# Tuning a nanobody against a bacterial nucleotidyltransferase domain

The target is a bacterial protein containing a nucleotidyltransferase domain. Its binding site combines aromatic and aliphatic side chains from helices, strands and loops with a few charged groups. The binder is a nanobody (VHH). Every structure and outcome here is a computed prediction, untested by experiment.

Target sequence: MNIAKSKIKRRKSSVFRYKVIRKIRERISEYRPDKVYLFGSYARGEADELSDIDLVVIKETGEAFFDRIRHILKILDLNRAVDVLVYTPLEFQEMLQRENAFAEMILEEGILIYGR

Starting nanobody: QVQLVESGGGLVQAGGSLRLSCAASGYTSSIKSMGWFRQAPGKEREGVAAMALKYDLPLYADSVKGRFTISRDKGKNTVYLQMDSLKPEDTATYYCAAGERYAQGLSASQWGQGTQVTVSS

Folding the sequences together gives this model.
Amino acid sequence: MNIAKSKIKRRKSSVFRYKVIRKIRERISEYRPDKVYLFGSYARGEADELSDIDLVVIKETGEAFFDRIRHILKILDLNRAVDVLVYTPLEFQEMLQRENAFAEMILEEGILIYGR
Amino acid sequence: QVQLVESGGGLVQAGGSLRLSCAASGYTSSIKSMGWFRQAPGKEREGVAAMALKYDLPLYADSVKGRFTISRDKGKNTVYLQMDSLKPEDTATYYCAAGERYAQGLSASQWGQGTQVTVSS
């Protein structure tokens, strides 16, 4: 296994130390997303109890863009600040094809906490 | 405290264009997003577009995607909404909003006074 894959596995394992991340993984399964990426301070190992939780969810859905966010926040039901965006697989693929800086950052720095 | 001032509304024919501006002043350091909501008579306020400021990431409601463009002036804490191909259904009061989350202009705690956009057929 190369060094890059080893670092990704260690980082992914490390974030599951946080109780809130395990709770998110458990609750988000009800939504049945394809993938969930964690980014921001939790992904960098810099989070404390006041830190925002930053998520990108990949989910095939016909919901309007802003309604997806409302739906996820109800499922998560956290007493914490959560920033979440939901893209369909096609939407996210199109962002990558256009070299969108945010989508590229998610793939480079995000930690996959749900799905394959 | 944050103050939000909108400008640029007006009356326009269907197919026309308008550009809205919103300038933020005061304690702006906690703002993570700025965006636009609209409310037509008898309807709930709905999100139109938002800018996730840290990432320069525009977010759009499905009904305006491809017709509206949100942009920002980094030097002035100002966002702009370019509205092209306007339809009578876009008639509403447009409110600038600021929030502490990227994608949650829907729960923004800070609102401007609103500017009227009227699109005639």

Residues are numbered sequentially along each chain, without an antibody numbering scheme. In the starting model, the nanobody's CDR2 lies against target Phe39, Phe65, Phe66, Leu85, Phe102 and Met105. CDR3 reaches target Phe39, Ile69, Arg70 and Asp83, while Lys32 in CDR1 pairs with target Asp52. All mutations are in the nanobody, and each design is compared with the parent sequence, meaning the best one so far.

## Design 1: p.Ala103His

For the p.Ala103His variant, predicted affinity rises relative to the parent sequence. In CDR3, Ala103 touches only target Ile69. Histidine keeps that contact and extends to target Asp83, while binder Arg101 gains contact with target Ala81. A polar ring plausibly suits this boundary between hydrophobic and acidic surface. The mutation is carried forward.

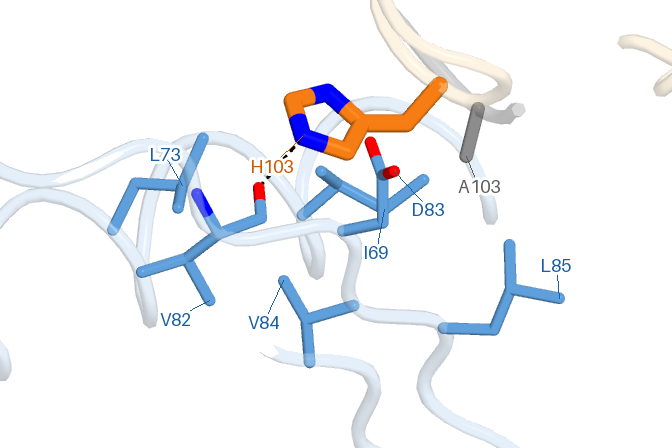
Binder p.Ala103His near target Ile69 and Asp83, with the old side chain gray, the new one orange and target residues blue. In every panel, a dashed line is a polar contact in that particular model; the discussion ignores those that don't recur across predictions.

## Design 2: p.Arg101Ser

Following p.Arg101Ser, modelled binding is essentially unaltered. Arg101 in CDR3 rests against target Ala81 and Asp83, whereas serine only grazes Asp83. Removing a long, charged side chain at so little cost suggests that it contributes little in this background. The parent sequence keeps arginine.

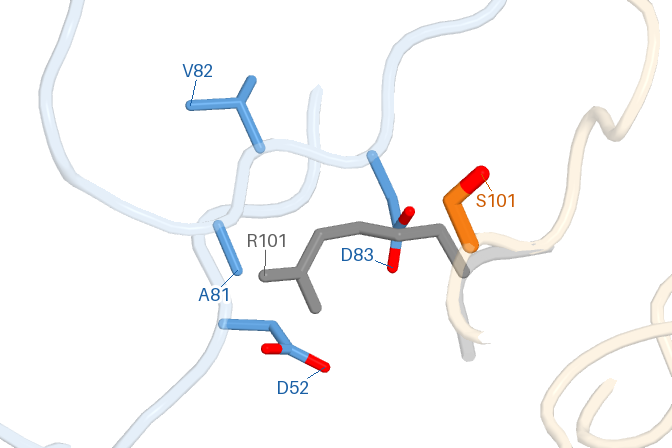
Binder p.Arg101Ser beside target Ala81 and Asp83.

## Design 3: p.His103Ser

With p.His103Ser, the predicted interaction is undermined. Serine gives up the ring's packing against target Ile69 and Asp83. It instead hydrogen-bonds to Asp83 and to the backbone of target Val84. Such bonds must replace bonds to water, so they need not repay lost packing. Since histidine outperforms both alanine and serine, filling the space seems to matter more. His103 stays.

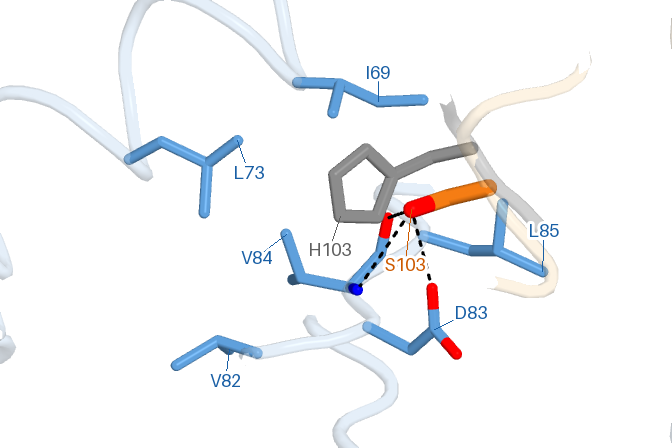
Binder p.His103Ser near target Ile69, Asp83 and Val84.

## Design 4: p.Tyr55Arg

For the p.Tyr55Arg variant, computed affinity falls sharply. Tyr55 in CDR2 nestles against target Phe39, Phe102 and Met105. With arginine there, the nanobody cannot be placed reliably, so the new contacts are unknown. A flexible, charged side chain is probably a poor substitute for a ring in this hydrophobic cluster. The mutation is dropped.

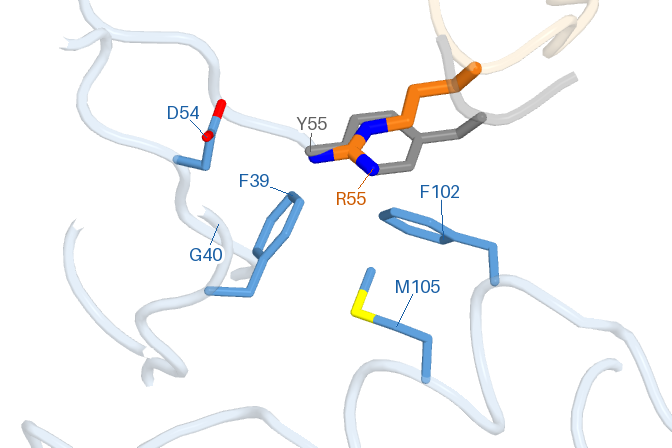
Binder p.Tyr55Arg with target Phe39, Phe102 and Met105.

## Design 5: p.Tyr55Arg + p.Leu59Phe + p.Tyr102Gly

Following p.Tyr55Arg + p.Leu59Phe + p.Tyr102Gly, predicted binding is greatly reduced. Arg55 retains only target Phe102. Phe59 in CDR2 trades target Phe66 for Tyr87, and Gly102 in CDR3 loses the tyrosine's hold on target Asp83. The nanobody shifts, bringing its Phe37 and Ala50 onto target Phe66 as its Ala61 leaves. The arginine is damaging alone, so the share of the other mutations is unclear. None is kept.

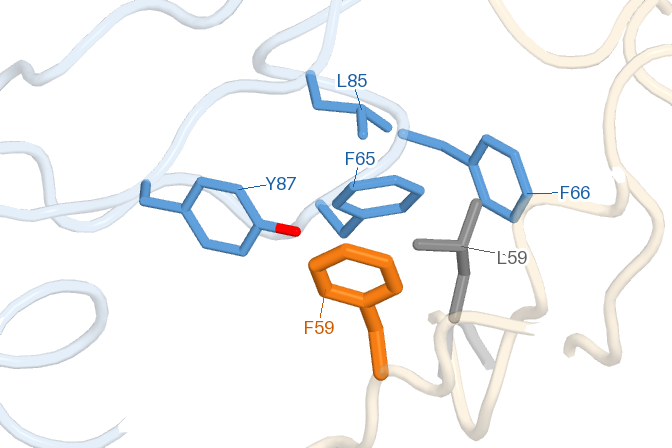
Binder p.Leu59Phe among target Phe65, Phe66, Leu85 and Tyr87.

## Design 6: p.Ser33Ala + p.Tyr102Ile + p.His103Ser

With p.Ser33Ala + p.Tyr102Ile + p.His103Ser, the modelled interaction is weakened. Position 33 in CDR1 makes no lasting contact with either side chain. Ile102 preserves the backbone hydrogen bond to target Asp83 but loses the packing there, and Ser103 merely skims target Ile69, Leu73, Val82 and Asp83. That serine is unfavorable alone and could account for the result. The parent sequence stands.

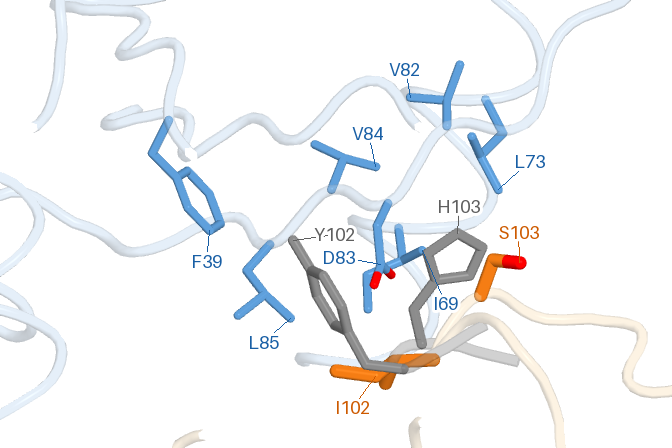
Binder p.Tyr102Ile and p.His103Ser near target Phe39, Ile69 and Asp83.

## Design 7: p.Tyr102Met

For the p.Tyr102Met variant, predicted affinity rises. Methionine keeps the tyrosine's packing and backbone hydrogen bond with target Asp83 and also reaches target Leu85, although binder Arg101 loses its packing against Asp83. A flexible, unbranched hydrophobic chain can probably follow this strand's surface better than a rigid ring. This design becomes the parent sequence.

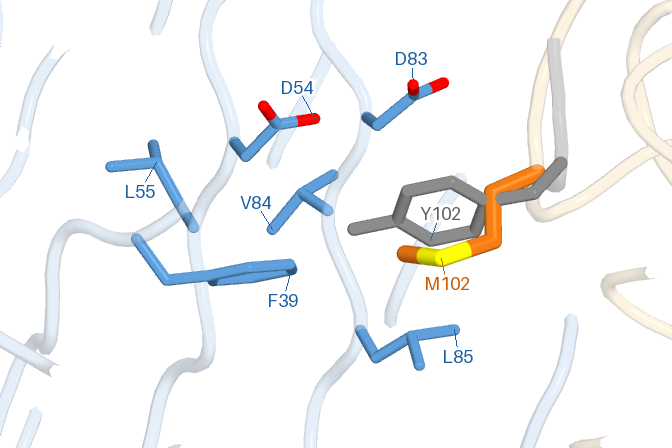
Binder p.Tyr102Met beside target Phe39, Asp83 and Leu85.

## Design 8: p.Leu57Tyr

Following p.Leu57Tyr, computed binding is greatly reduced. Leu57 in CDR2 leans on target Phe102, and the tyrosine variant yields no dependable arrangement of the complex. The larger ring may not fit where leucine does, though no new contacts are available to confirm this. Leucine is retained.

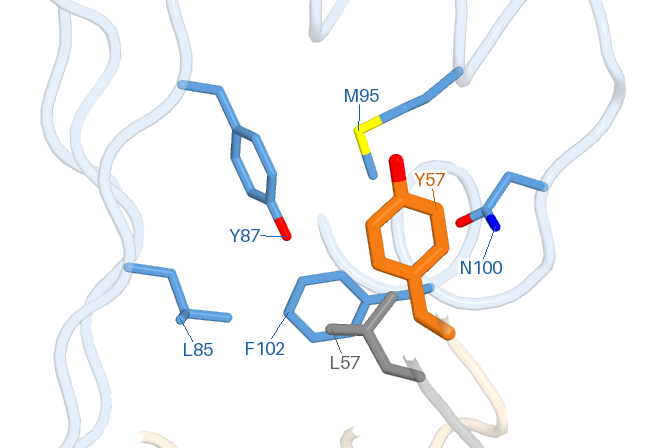
Binder p.Leu57Tyr near target Tyr87, Met95 and Phe102.

## Design 9: p.Gln104Leu + p.Gly105Val + p.Ala108Pro

With p.Gln104Leu + p.Gly105Val + p.Ala108Pro, the predicted interaction is reinforced. Within CDR3, Gly105 only brushes target Phe66, whereas valine sits firmly against it. Positions 104 and 108 make no sustained contact before or after. Binder Met102 gains target Phe102, while His103 loses its contacts with target Val82, Asp83 and Val84.

Valine adds hydrophobic surface, and both removing glycine and adding proline can stiffen a loop. Either effect could help, but no mutation is isolated. All three are carried forward.

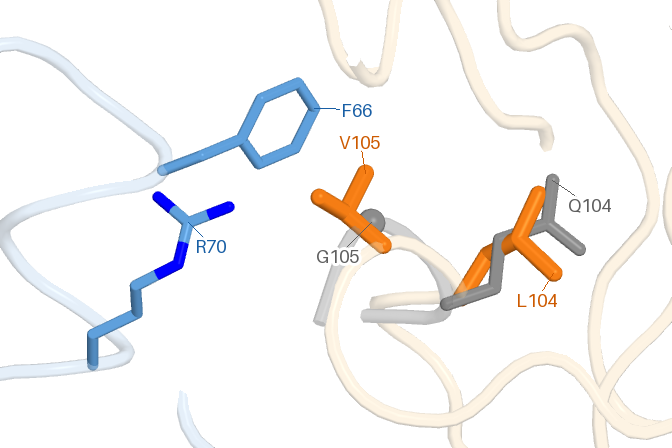
Binder p.Gln104Leu and p.Gly105Val near target Phe66 and Arg70.

## Design 10: p.Met102Lys

For the p.Met102Lys variant, modelled affinity falls. Met102 now touches target Phe39, Asp83, Leu85 and Phe102. Lysine keeps the backbone hydrogen bond and forms salt bridges with target Asp54 and Asp83, but leaves Leu85 and Phe102. Binder Arg101 also loses its own salt bridge to Asp83. The new ion pairs apparently do not repay the lost hydrophobic contact and the cost of shedding water from a charge. Methionine stays.

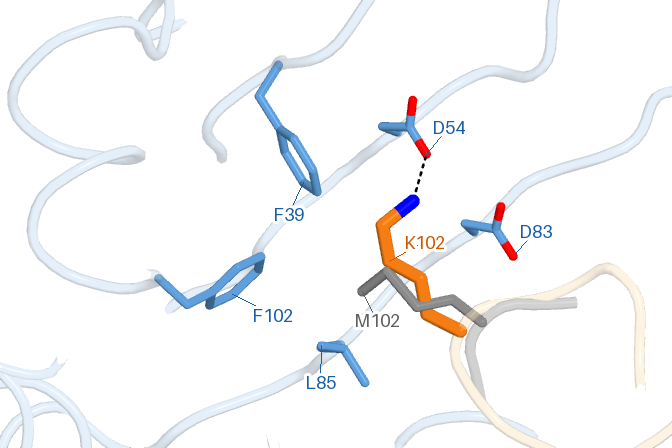
Binder p.Met102Lys among target Asp54, Asp83, Leu85 and Phe102.

## Design 11: p.Lys32His + p.Leu59Thr + p.Arg101Lys

Following p.Lys32His + p.Leu59Thr + p.Arg101Lys, predicted binding is greatly reduced. In the parent sequence, Lys32 and Arg101 both form salt bridges with target Asp52 and Asp83. His32 disengages, and Lys101 merely rests against Asp83. Thr59 keeps target Phe65 but loses Phe66 and Leu85. Charge pairing and hydrophobic packing suffer together, so their costs cannot be separated. The design is set aside.

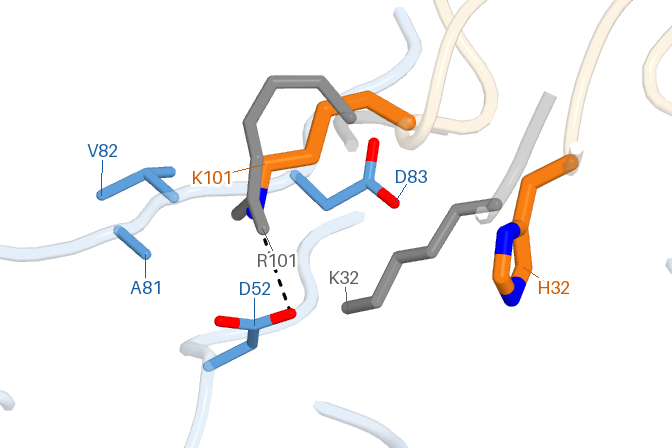
Binder p.Lys32His and p.Arg101Lys near target Asp52 and Asp83.

## Design 12: p.Leu106Met

With p.Leu106Met, the computed interaction is largely undisturbed. Leu106 in CDR3 lies against Ile69 and Arg70 on a target helix. Methionine keeps Arg70 and exchanges Ile69 for Leu73, apparently swapping one hydrophobic contact for a comparable one. The parent sequence is unchanged.

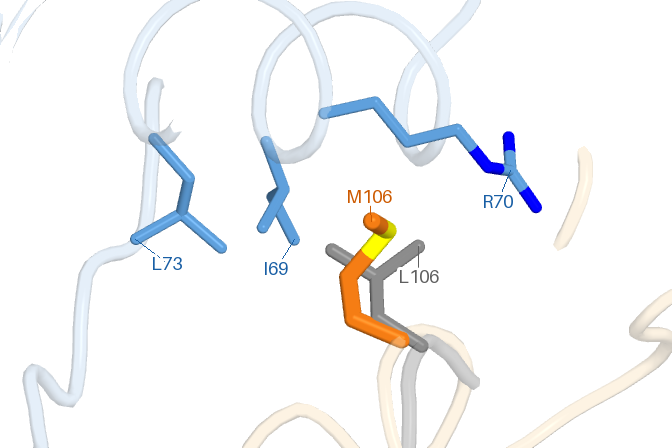
Binder p.Leu106Met along target Ile69, Arg70 and Leu73.

## Design 13: p.Leu59Phe

For the p.Leu59Phe variant, predicted affinity falls steeply. Leu59 fits among target Phe65, Phe66 and Leu85, and phenylalanine loses Phe66. In the binder's framework, Ala61 also leaves target Phe66, and Asp62 loses its hydrogen bond to the backbone of target Phe65. Binder Val105 gains target Ile69 and Arg70, without making up the loss. The bulkier ring seems to pry the neighboring framework away, so aromatic surroundings need not call for an aromatic partner. Leucine stays.

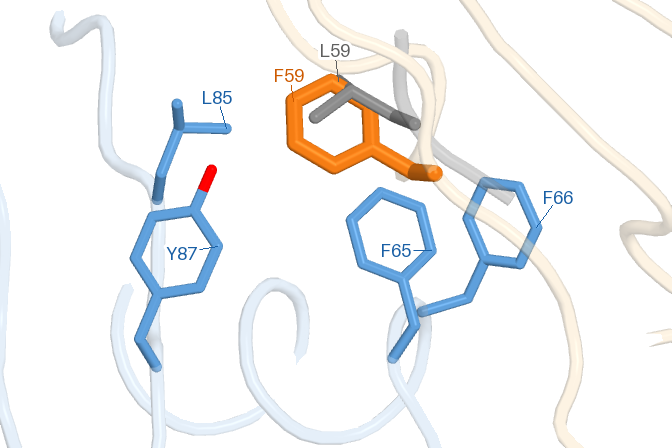
Binder p.Leu59Phe against target Phe65, Phe66 and Leu85.

## Design 14: p.Tyr55Ser

Following p.Tyr55Ser, modelled binding is greatly reduced. Serine still touches target Phe102 but loses Phe39 and Met105. Further away, binder Asp62 loses its hydrogen bond to target Phe65, and binder Arg101 its salt bridge to target Asp83. With both small serine and long arginine faring badly, the tyrosine ring appears to anchor the wider interface. It is retained.

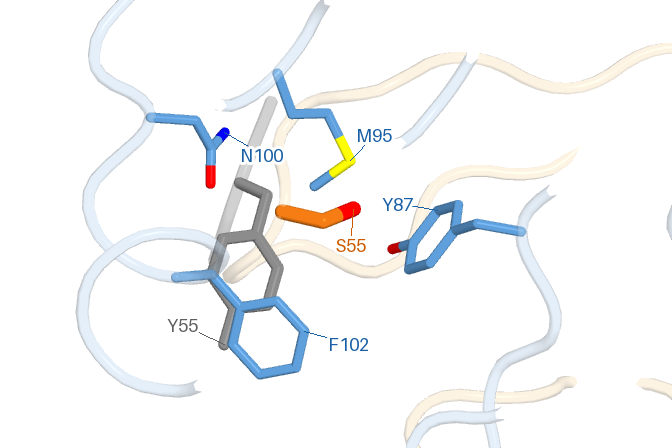
Binder p.Tyr55Ser near target Tyr87, Met95 and Phe102, with the old binder laid onto the new pose.

## Design 15: p.Tyr55Arg + p.Leu57Asn + p.Leu59Asp

With p.Tyr55Arg + p.Leu57Asn + p.Leu59Asp, the predicted interaction is severely undermined, and no trustworthy binding orientation emerges. Polar or charged groups replace the CDR2 side chains that cover target Phe39, Phe65, Phe66, Leu85, Phe102 and Met105. Burying them on that surface is probably costly, although the arginine alone could explain the result. None is adopted.

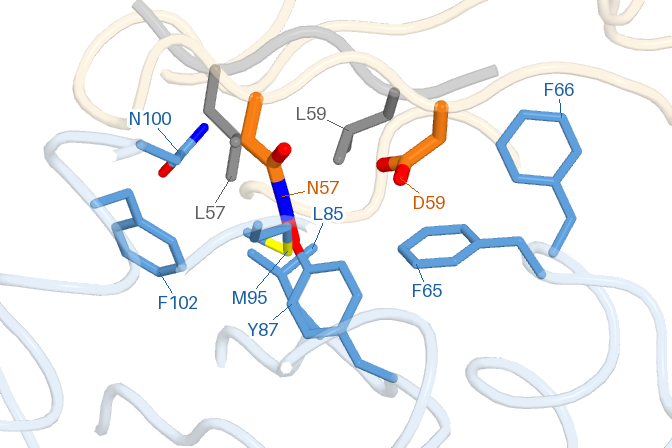
Binder p.Leu57Asn and p.Leu59Asp near target Phe65, Phe66, Leu85 and Phe102.

## Design 16: p.Leu106Thr

For the p.Leu106Thr variant, computed affinity stays about level. Threonine withdraws from target Ile69 and Arg70 and only grazes Leu73, while binder Val105 takes up both vacated contacts. This compensation may explain why even a small polar residue is tolerated. The parent sequence keeps leucine.

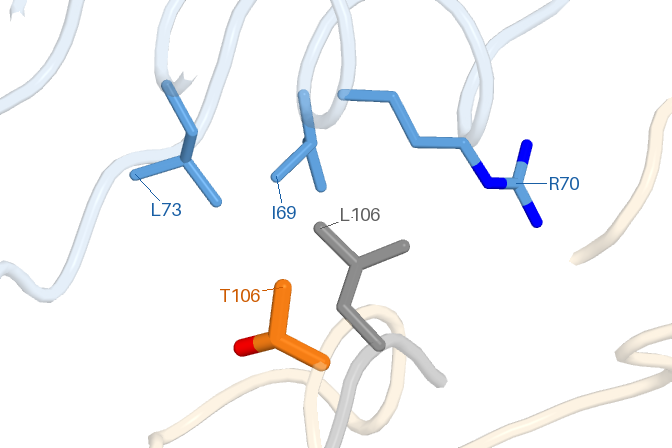
Binder p.Leu106Thr beside target Ile69, Arg70 and Leu73.

## Design 17: p.Leu57Phe

Following p.Leu57Phe, predicted binding is greatly reduced. Phenylalanine keeps target Phe102 and adds Met95, but binder Met102 loses target Phe39 and Phe102. A local gain thus seems to disrupt packing in another loop. Tyrosine fares similarly, which points to the ring's bulk more than to its hydroxyl. Leu57 stays.

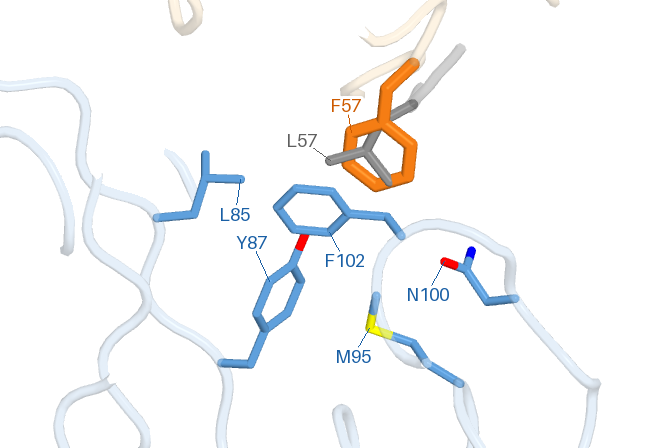
Binder p.Leu57Phe near target Met95 and Phe102.

## Design 18: p.Lys32Asp + p.Tyr55Met + p.Met102Asn

With p.Lys32Asp + p.Tyr55Met + p.Met102Asn, the modelled interaction is severely undermined, and the nanobody's placement becomes uncertain. Asp32 puts a negative charge where lysine pairs with target Asp52 and Asp83. Met55 removes the ring against target Phe39, and Asn102 replaces a hydrophobic chain with a short polar one. Each could hurt, but their effects are not separated. The design is discarded.

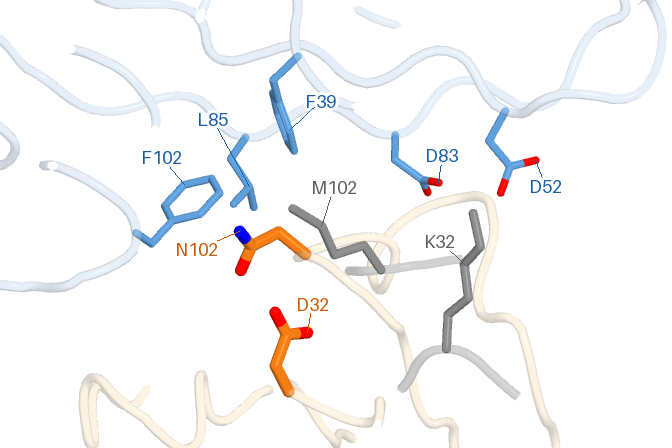
Binder p.Lys32Asp and p.Met102Asn near target Phe39, Asp52 and Asp83.

## Design 19: p.Leu57Phe + p.Arg101Met + p.Leu106Tyr

For the p.Leu57Phe + p.Arg101Met + p.Leu106Tyr variant, predicted affinity falls sharply. Phe57 leaves target Phe102 for Tyr87 and Met95. Met101 lies along target Ala81, Val82 and Asp83 but cannot form arginine's salt bridges, and Tyr106 trades target Ile69 and Arg70 for Leu73. The phenylalanine is very unfavorable alone, so the other mutations cannot be judged here. The parent sequence stands.

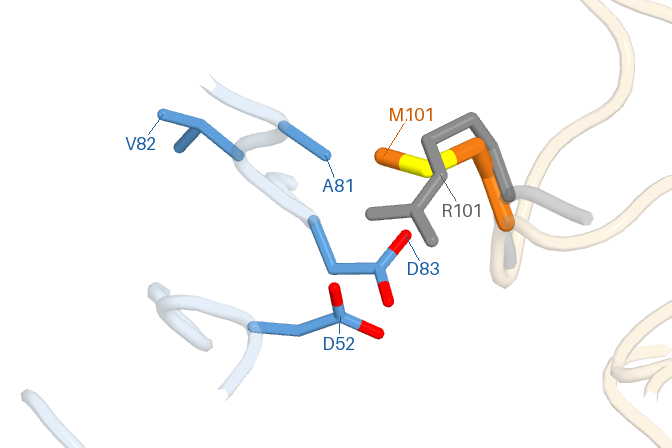
Binder p.Arg101Met beside target Asp52, Ala81 and Asp83.

## The resulting nanobody

The best overall is design 9, which carries p.Tyr102Met + p.Ala103His + p.Gln104Leu + p.Gly105Val + p.Ala108Pro, all in CDR3. It is predicted to bind far better than the starting nanobody, and its interface is modelled with confidence.

Final sequence: QVQLVESGGGLVQAGGSLRLSCAASGYTSSIKSMGWFRQAPGKEREGVAAMALKYDLPLYADSVKGRFTISRDKGKNTVYLQMDSLKPEDTATYYCAAGERMHLVLSPSQWGQGTQVTVSS

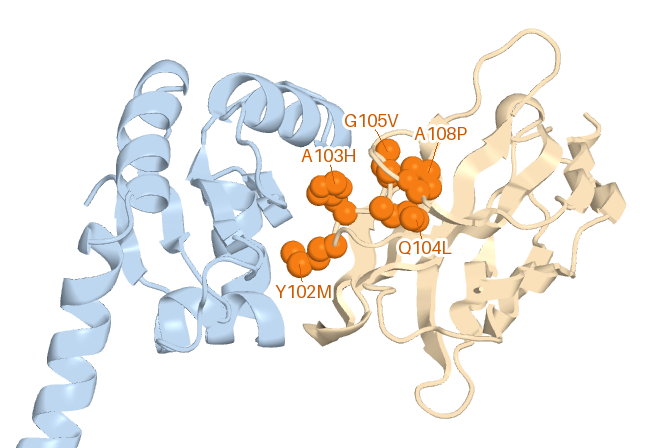
The whole final complex, with the target pale blue, the binder pale orange and side chains that differ from the start as orange spheres.

## What this target wants from a binder

The predictions favor a closely fitted hydrophobic CDR2: Tyr55 against target Phe39, Phe102 and Met105, Leu57 against target Phe102, and Leu59 among target Phe65, Phe66 and Leu85. They disfavor serine or arginine at binder position 55 and aromatic rings at 57 or 59.

In CDR3, they favor flexible, uncharged methionine at 102, with its backbone bonded to target Asp83, and histidine at 103 beside target Ile69. Val105 against target Phe66 is supported as a set with Leu104 and Pro108. Binder position 106 is permissive. Binder Lys32 and Arg101 complement target Asp52 and Asp83, although Lys32 is never changed alone and Arg101 is dispensable in an earlier background.

Above all, the predictions advise against trading well-fitted packing for extra hydrogen bonds or salt bridges, and against adding bulk that displaces neighboring contacts.